Interviewer: The target is a bacterial glycine cleavage system H protein: MSNPNLKFARTHEWVLSEGETAKVGISDFAVKELTDLVFMQLPGVGSEMKVGEVFGEVESVKAVSDLYGPVSGTVAAVNSELPGNLQWLSDDPFGKGWIAEIKLADRKELEALMSQDEYVKFCESQAH

The starting nanobody, numbered sequentially along its chain, is: QVQLVESGGGLVQAGGSLRLSCAASGFTSDLLLLRWYRQAPGKEREWVAAIYSDSDGTYYADSVKGRFTISRDNAKNTVYLQMNSLKPEDTAVYYCNVMDLADWPNPPQYWGQGTQVTVSA

Modelled complex:
């Protein structure tokens, strides 16, 4: 049974919405693909998130990878303990692995994102 | 060779309409995020609208919601921005942008040359 409030961007960020707010993180698939994460740059509280624009970054021993806004909104809170506990991204990606909580600019933006079932299929096929 | 070519800009009076086009070529992927940005003189480039190549869901900046519509025609490899109820504040160079999501985690971005939109009071 998929959670209808959990949506996924094609850049592998997830959005868990609740009313006018949502938590944002990266999927366990993304964590696996990036491997050996050693650093995360959180967004600033009060900053604006925009679709497809960089809001943060993660770093593996090999490379820096940007995090892209899955929806638009204002960052209301960040998981300030996450950079010291990056194992949460693997161990509890949709819970303790949250990166930012945002006040959504427009809930209709969620309609362009994938459901969990669609995201699983996307990852399996690397769909075109 | 990826190319993005914008067209459809011009001078229009407040309350008028324009339709911008962005012809895209050279992409080997069908997993794209298609966007419009704009930059007014002396200001930073700002995001306007977005659409995925494989979804009908659309995204808009608050300043243009209800007035602008982004759309695409995949058969023509073209993205459009229909701009209605134009205001002088919409005066800017409008840029087409495409992010190629097939190359995640490092998706490249491509920019067009821009097309000028001028809205007179």
């Amino acid at each position: 049974m998929s959670n209808p409030n959990l949506k996924f961007a094609r850049t592998h960020e997830w959005v868990l919405s609740e009313g006018e707010t949502a938590k944002v993180g990266i999927s366990d698939f993304a964590v696996k693909e990036l491997t050996d994460l050693v650093f995360m740059q959180l967004p600033g509280v009060g900053s604006e998130m925009k679709v497809g624009e960089v809001f943060g970054e993660v770093e593996s021993v090999k490379a820096v990878s940007d995090l892209y806004g899955p929806v638009s909104g204002t960052v209301a809170a960040v998981n300030s303990e996450l950079p010291g506990n990056l194992q949460w991204l693997s161990d509890d990606p949709f819970g303790k692995g949250w990166i930012a909580e945002i006040k959504l600019a427009d809930r209709k933006e969620l309609e362009a994102l994938m459901s969990q079932d669609e995201y699983v299929k996307f990852c399996e096929s690397q769909a075109h | 060779q990826v190319q993005l070519v914008e067209s459809g800009g011009g001078l229009v009076q407040a309350g008028g309409s324009l339709r911008l086009s962005c012809a895209a070529s050279g992409f080997t992927s069908d997993l794209l995020l298609l966007r419009w940005y704009r930059q007014a003189p002396g200001k930073e480039r700002e995001w306007v609208a977005a659409i995925y190549s494989d979804s009908d869901g659309t995204y808009y900046a608050d300043s243009v919601k209800g007035r602008f519509t982004i759309s695409r025609d995949n058969a023509k490899n073209t993205v459009y921005l229909q701009m209605n109820s134009l205001k002088p504040e919409d005066t800017a160079v409008y840029y087409c942008n495409v992010m190629d999501l097939a190359d995640w985690p490092n998706p490249p971005q491509y920019w067009g040359q821009g097309t000028q939109v001028t809205v007179s009071a």

All structures and binding outcomes here come from computation, not measurement.

The first variant is p.Gly57Tyr, in the binder's CDR2, where glycine only grazes the target's Ala112. What happens?

Designer: It is predicted to bind better and becomes the current lead. Tyr57 lies against the target's helical Lys108, Glu109 and Ala112 and hydrogen bonds to the Glu109 backbone. The ring probably covers surface that glycine cannot reach. Elsewhere, the binder's Arg35 gains a salt bridge to the target's Glu53.

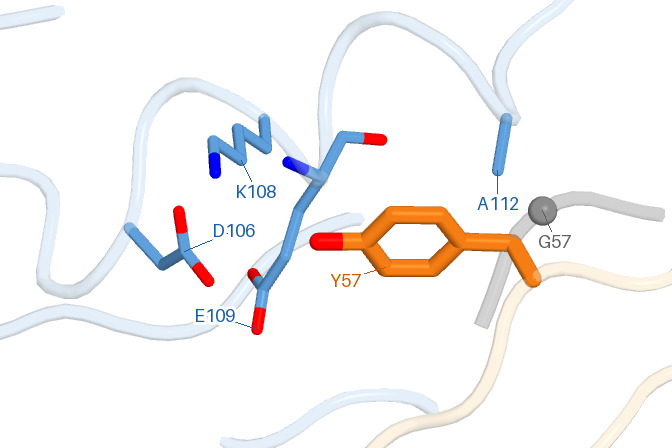
The p.Gly57Tyr change beside target Asp106, Lys108, Glu109 and Ala112, with the old side chain gray, the new one orange and target residues blue. Each close-up shows one of several predicted models, with close polar atoms joined by dashes; only those that persist from model to model count as bonds in the text.

Interviewer: In CDR3, Trp104 touches the target's Thr11, His12, Ala30, Glu33 and Leu34, and hydrogen bonds to the Thr11 backbone. What about p.Trp104Leu?

Designer: Predicted binding is far worse. Leucine reaches only Thr11 and His12 and loses the hydrogen bond. It seems too small to span the gap to the helix bearing the other residues.

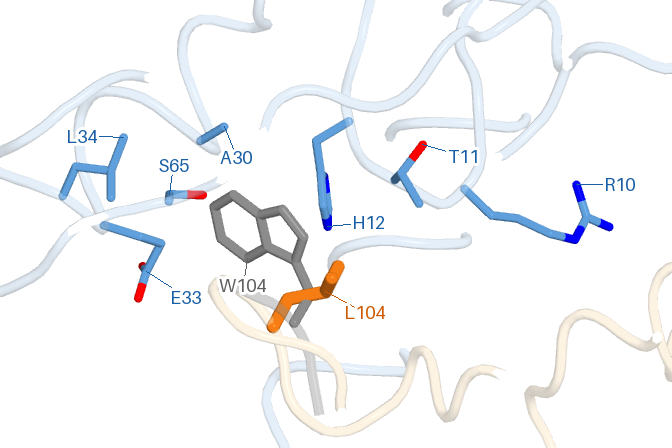
The p.Trp104Leu change with target Arg10, Thr11, His12, Ala30, Glu33, Leu34 and Ser65.

Interviewer: Next, p.Tyr52Lys comes with p.Tyr59Asp, both in CDR2. Tyr52 rests on the target's Arg10 and Val51, and Tyr59 on Val51 and Glu109.

Designer: The pair is predicted to bind far worse, and no reliable pose emerges. Each change may put a charge near a like charge, lysine by Arg10 and aspartate by Glu109, but their effects cannot be separated.

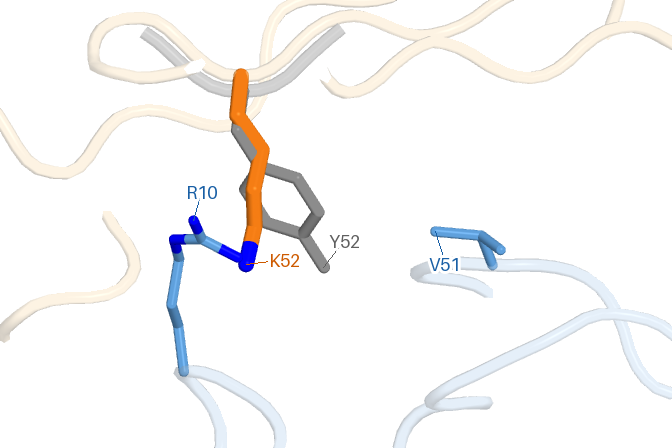
The p.Tyr52Lys change, laid onto the earlier design's pose, with target Arg10 and Val51.

Interviewer: Asn106, in the binder's CDR3, just brushes the target's Val64. How does p.Asn106Lys fare?

Designer: It is predicted to bind about the same, so the current lead stays. Lysine only skims the target's Val64 and Asp66, with no salt bridge, which suggests a peripheral position.

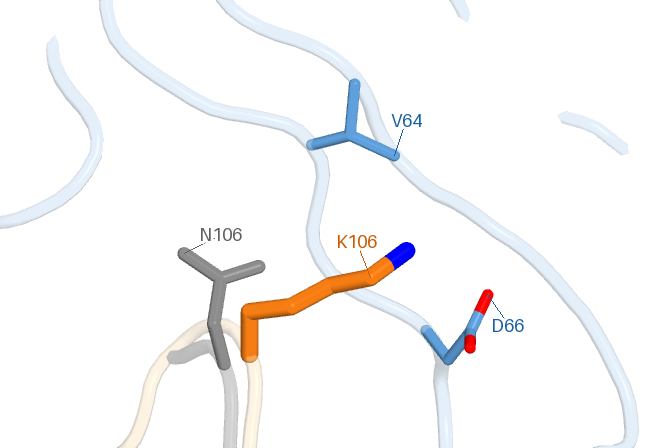
The p.Asn106Lys change with target Val64 and Asp66.

Interviewer: What about p.Tyr59Met with p.Trp104Ile? The tyrosine contacts the target's Val51 and Glu109, and the tryptophan spans from Thr11 and His12 to the helix around Glu33.

Designer: This variant is predicted to bind far worse. Met59 keeps the tyrosine's partners and adds the target's Ala112, while Ile104 loses the helix and the hydrogen bond. The resemblance to Leu104 makes the missing tryptophan a likely cause, though neither change is isolated.

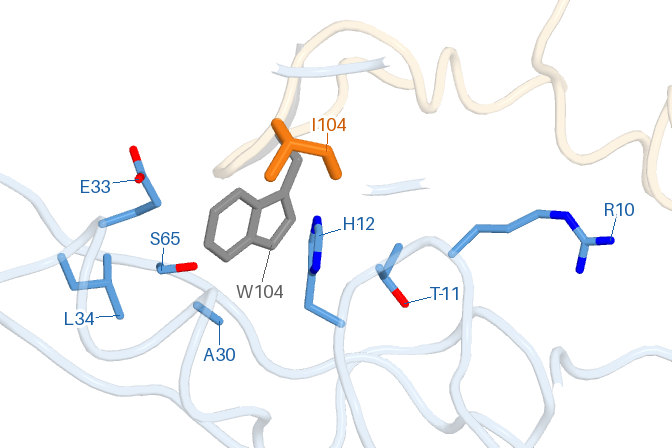
The p.Trp104Ile change with target Arg10, Thr11, His12, Ala30, Glu33, Leu34 and Ser65.

Interviewer: Met99, in CDR3, leans on Tyr68 in a target strand. What does p.Met99Tyr do?

Designer: Binding is predicted to be far worse, with no dependable placement of the nanobody. Perhaps a rigid ring cannot fit where flexible methionine does, but there are no trustworthy contacts to confirm that.

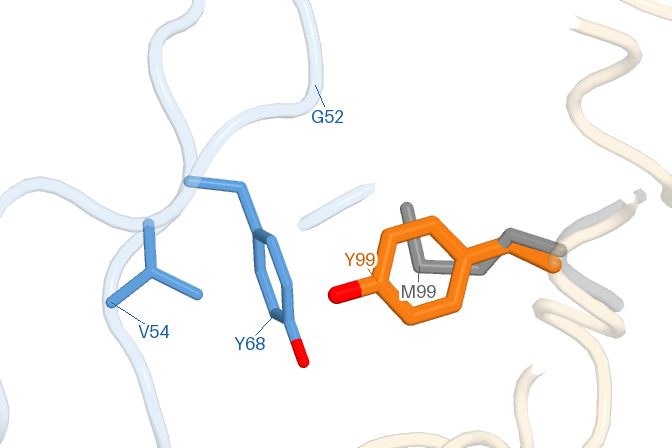
The p.Met99Tyr change with target Gly52, Val54 and Tyr68.

Interviewer: Asp54, in CDR2, sits against the target's Arg10 and forms a salt bridge with it. And p.Asp54Glu?

Designer: It is predicted to bind far worse. Glutamate keeps both the contact and the salt bridge, so the contacts do not explain the drop. Its extra length may suit the loop's geometry poorly.

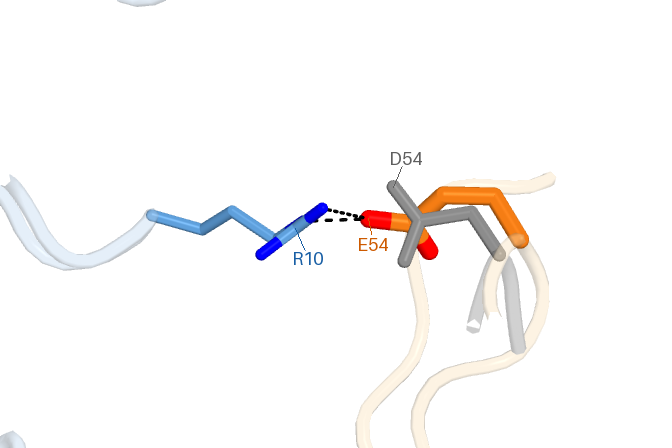
The p.Asp54Glu change with target Arg10.

Interviewer: Now take p.Tyr59Lys, replacing the ring that meets the target's Val51 and Glu109.

Designer: The prediction is far worse binding, without a credible pose. Lysine could in principle pair with Glu109, but opposite charge is apparently not enough. Losing a flat surface against Val51 may matter more.

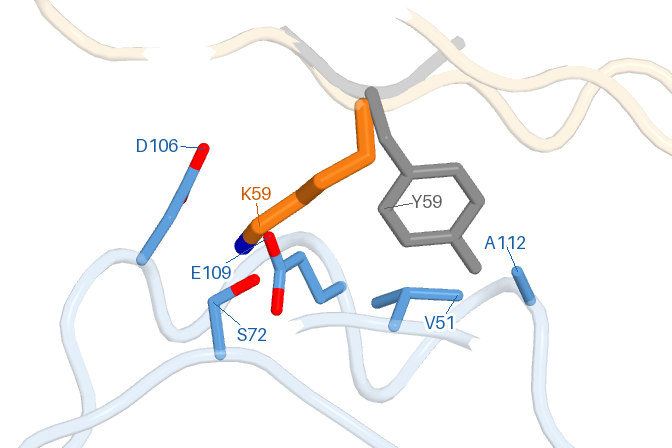
The p.Tyr59Lys change, laid onto the earlier design's pose, with target Val51, Ser72, Asp106, Glu109 and Ala112.

Interviewer: How about p.Tyr59His, at that same contact with Val51 and Glu109?

Designer: This one is predicted to bind better and becomes the current lead. His59 keeps both partners and adds a hydrogen bond to Glu109, probably because its compact ring places a donor well. The binder's Trp47 gains a hydrogen bond to the Val51 backbone, while its Tyr57 trades the target's Glu109 for Glu111.

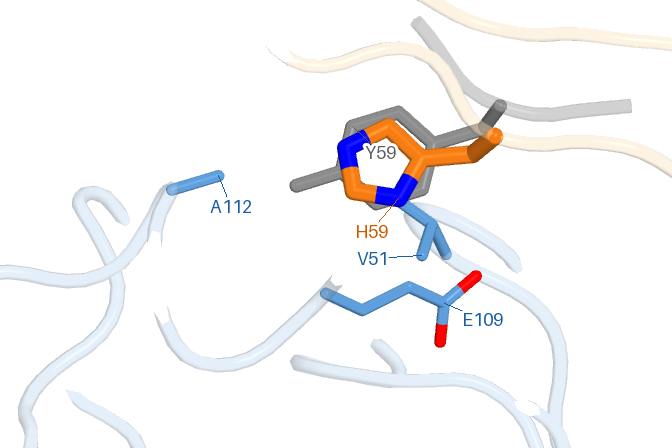
The p.Tyr59His change with target Val51, Glu109 and Ala112.

Interviewer: In CDR1, Leu33 lightly touches Val51 and Gly52 in a target loop. What comes of p.Leu33Met?

Designer: It is predicted to bind worse. Methionine makes fuller contact with both, but the binder's Trp47 loses its hydrogen bond to Val51, Tyr52 loses touch with Val51, and Leu31 leaves the target's Arg10. The local gain seems to come at its neighbors' expense.

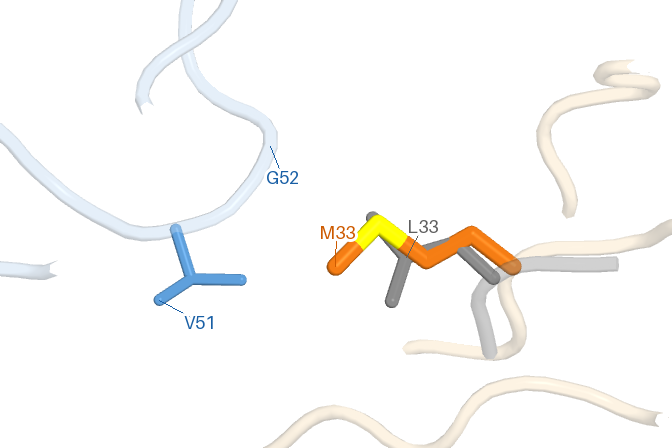
The p.Leu33Met change with target Val51 and Gly52.

Interviewer: And p.Leu33Ile, at the same light contact with Val51 and Gly52?

Designer: Worse binding is predicted here too. The contacts are essentially unchanged and offer no explanation. Isoleucine branches closer to the backbone, which might fit the nanobody less well.

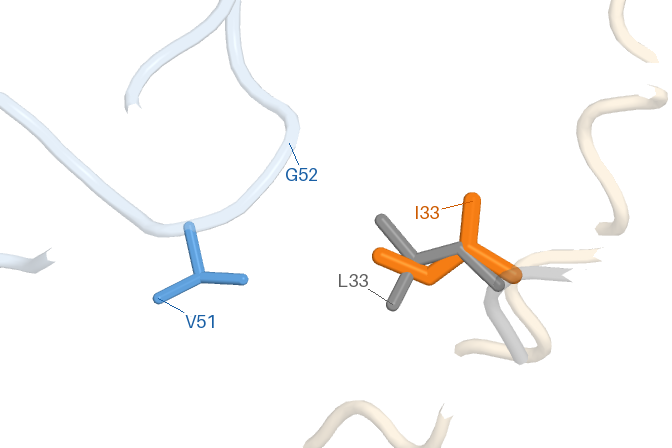
The p.Leu33Ile change with target Val51 and Gly52.

Interviewer: What if that leucine beside Val51 and Gly52 becomes aromatic, with p.Leu33Phe?

Designer: The variant is predicted to bind far worse. Phenylalanine presses on both residues, while the binder's framework loses ground: Tyr37 no longer nestles against the target's Glu53, and Trp47 loses Lys50 and its hydrogen bond to Val51. The ring may prop the surfaces apart.

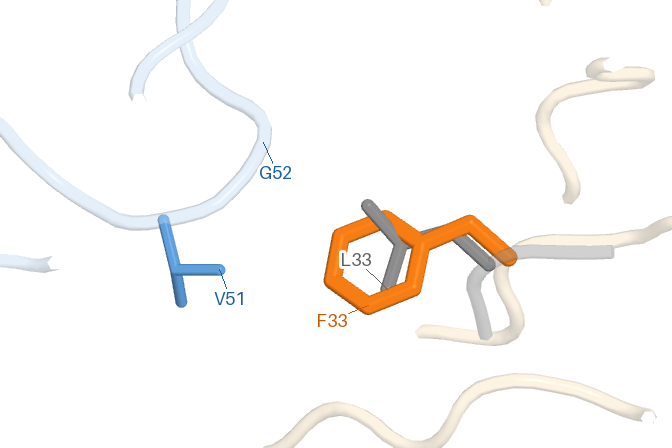
The p.Leu33Phe change with target Val51 and Gly52.

Interviewer: Next are p.Ala50Val and p.Pro105Ser together. Ala50, in CDR2, has no consistent target contact. Pro105, in CDR3, touches the target's Leu34, and its backbone hydrogen bonds to Ser65.

Designer: Together they are predicted to bind far worse, and the pose is uncertain. Serine could loosen the loop carrying Trp104, or valine could crowd nearby binder residues. This pair cannot tell us which, if either, applies.

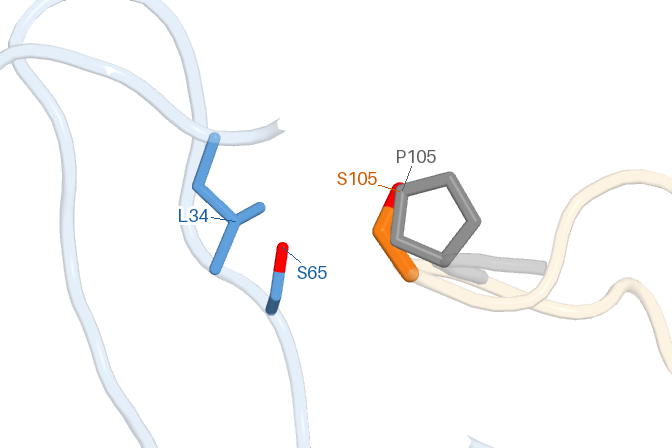
The p.Pro105Ser change with target Leu34 and Ser65.

Interviewer: Consider p.Leu33Trp with p.Asp54Glu. The leucine grazes the target's Val51 and Gly52, and the aspartate pairs with Arg10.

Designer: Predicted binding is far worse, and no convincing complex forms. Glu54 is already unfavorable alone, so tryptophan's share is unknown, although crowding would fit the phenylalanine result.

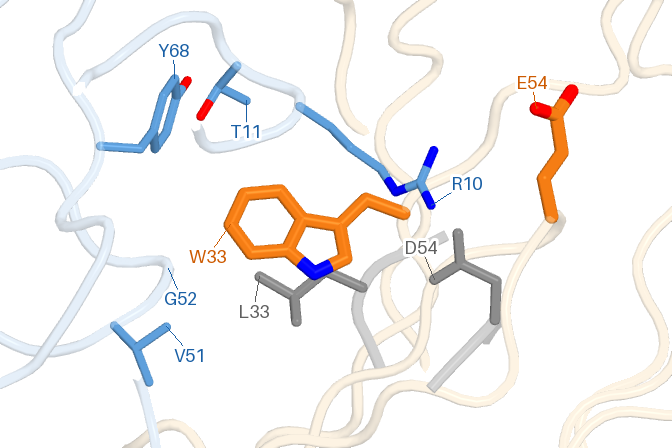
The p.Leu33Trp and p.Asp54Glu changes with target Arg10, Thr11, Val51, Gly52 and Tyr68.

Interviewer: What about p.Arg35Lys with p.Asp103Ser? Arg35, in CDR1, hydrogen bonds to the target's Gly52 backbone and forms a salt bridge with Glu53. Asp103, in CDR3, has no lasting target contact.

Designer: They are predicted to bind better, and both enter the current lead. Lys35 keeps arginine's interactions, Ser103 still has no steady partner, and the binder's Trp47 now also rests against Val51. A slimmer cation may let that loop settle closer, or removing a negative charge may suit this acidic target. Neither change can be credited alone.

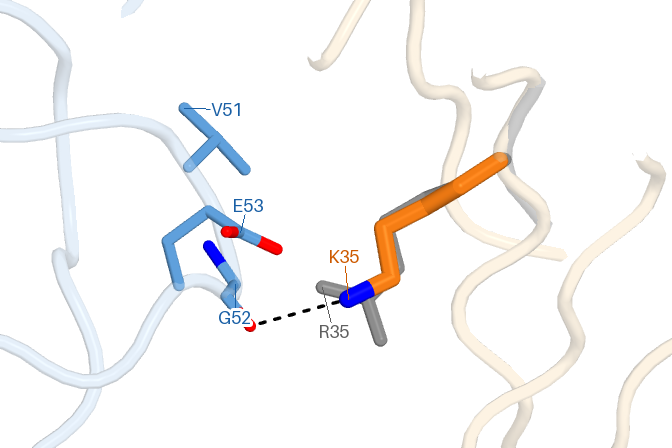
The p.Arg35Lys change with target Val51, Gly52 and Glu53.

Interviewer: How does p.Asp54Asn affect the salt bridge to the target's Arg10?

Designer: It is predicted to bind far worse. Asparagine has a similar size but no charge, and it only grazes Arg10. Taken with glutamate, this suggests the position needs both the negative charge and the short reach.

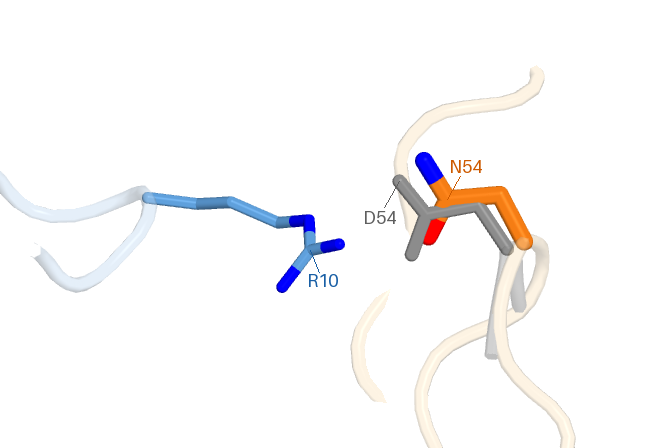
The p.Asp54Asn change with target Arg10.

Interviewer: The binder's Tyr52 now contacts the target's Arg10, Val51 and Ala112. What happens with p.Tyr52Gln?

Designer: Far worse binding is predicted. Glutamine hardly reaches Arg10 and Ala112 and loses Val51. The binder's Lys35 also loses its salt bridge, and Trp47 no longer rests against Val51. The broad ring probably links these patches and steadies its neighbors.

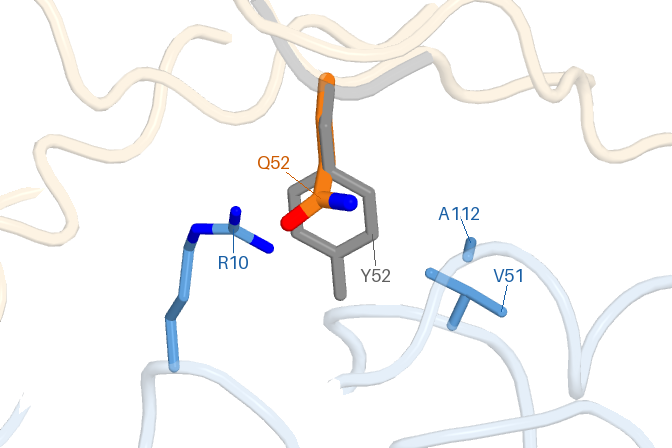
The p.Tyr52Gln change with target Arg10, Val51 and Ala112.

Interviewer: His59 touches the target's Val51 and Glu109 and hydrogen bonds to the latter. What does p.His59Tyr do in this background?

Designer: It is predicted to bind worse. Tyrosine keeps both contacts but loses the hydrogen bond. The binder's Tyr57 gains hydrogen bonds to the target's Asp106 and the Glu109 backbone, apparently without compensating. This agrees with the earlier preference for histidine.

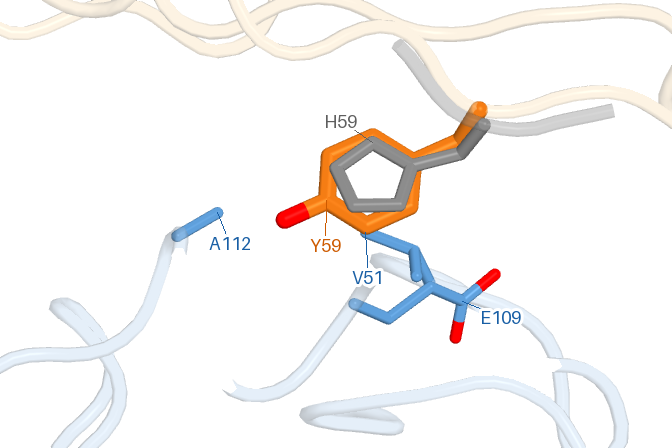
The p.His59Tyr change with target Val51, Glu109 and Ala112.

Interviewer: Which design is best overall?

Designer: The one carrying p.Arg35Lys, p.Gly57Tyr, p.Tyr59His and p.Asp103Ser. It is predicted to bind far better than the start, with a confidently modelled interface.

Its sequence is: QVQLVESGGGLVQAGGSLRLSCAASGFTSDLLLLKWYRQAPGKEREWVAAIYSDSDYTHYADSVKGRFTISRDNAKNTVYLQMNSLKPEDTAVYYCNVMDLASWPNPPQYWGQGTQVTVSA

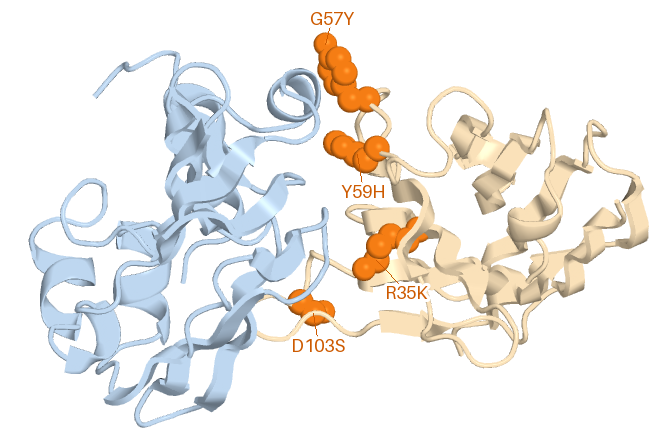
The whole final complex, with the target pale blue, the binder pale orange and side chains that differ from the start as orange spheres.

Interviewer: So what does this target want from a binder?

Designer: The predictions favor rings at several binder positions. Trp104 spans from the target's Thr11 and His12 to the helix bearing Ala30, Glu33 and Leu34. Tyr52 links the target's Arg10, Val51 and Ala112. Tyr57 covers the helix around Ala112, and His59 rests on Val51 while hydrogen bonding to Glu109.

They also favor well-placed charges: a short acidic side chain, Asp54, facing the target's Arg10, and a cation at binder position 35 facing Gly52 and Glu53. Lysine serves there in the best design, though its advantage appears only alongside Ser103. The framework's Tyr37 and Trp47 contact that same target loop, and leucine at 33 and methionine at 99 fare better than the replacements tried.

The predictions argue against smaller aliphatic residues at 104, glutamine at 52, a longer or neutral side chain at 54, lysine at 59, and rings at 33 or 99. Extra contact at one position is not favored when the neighboring residues lose theirs.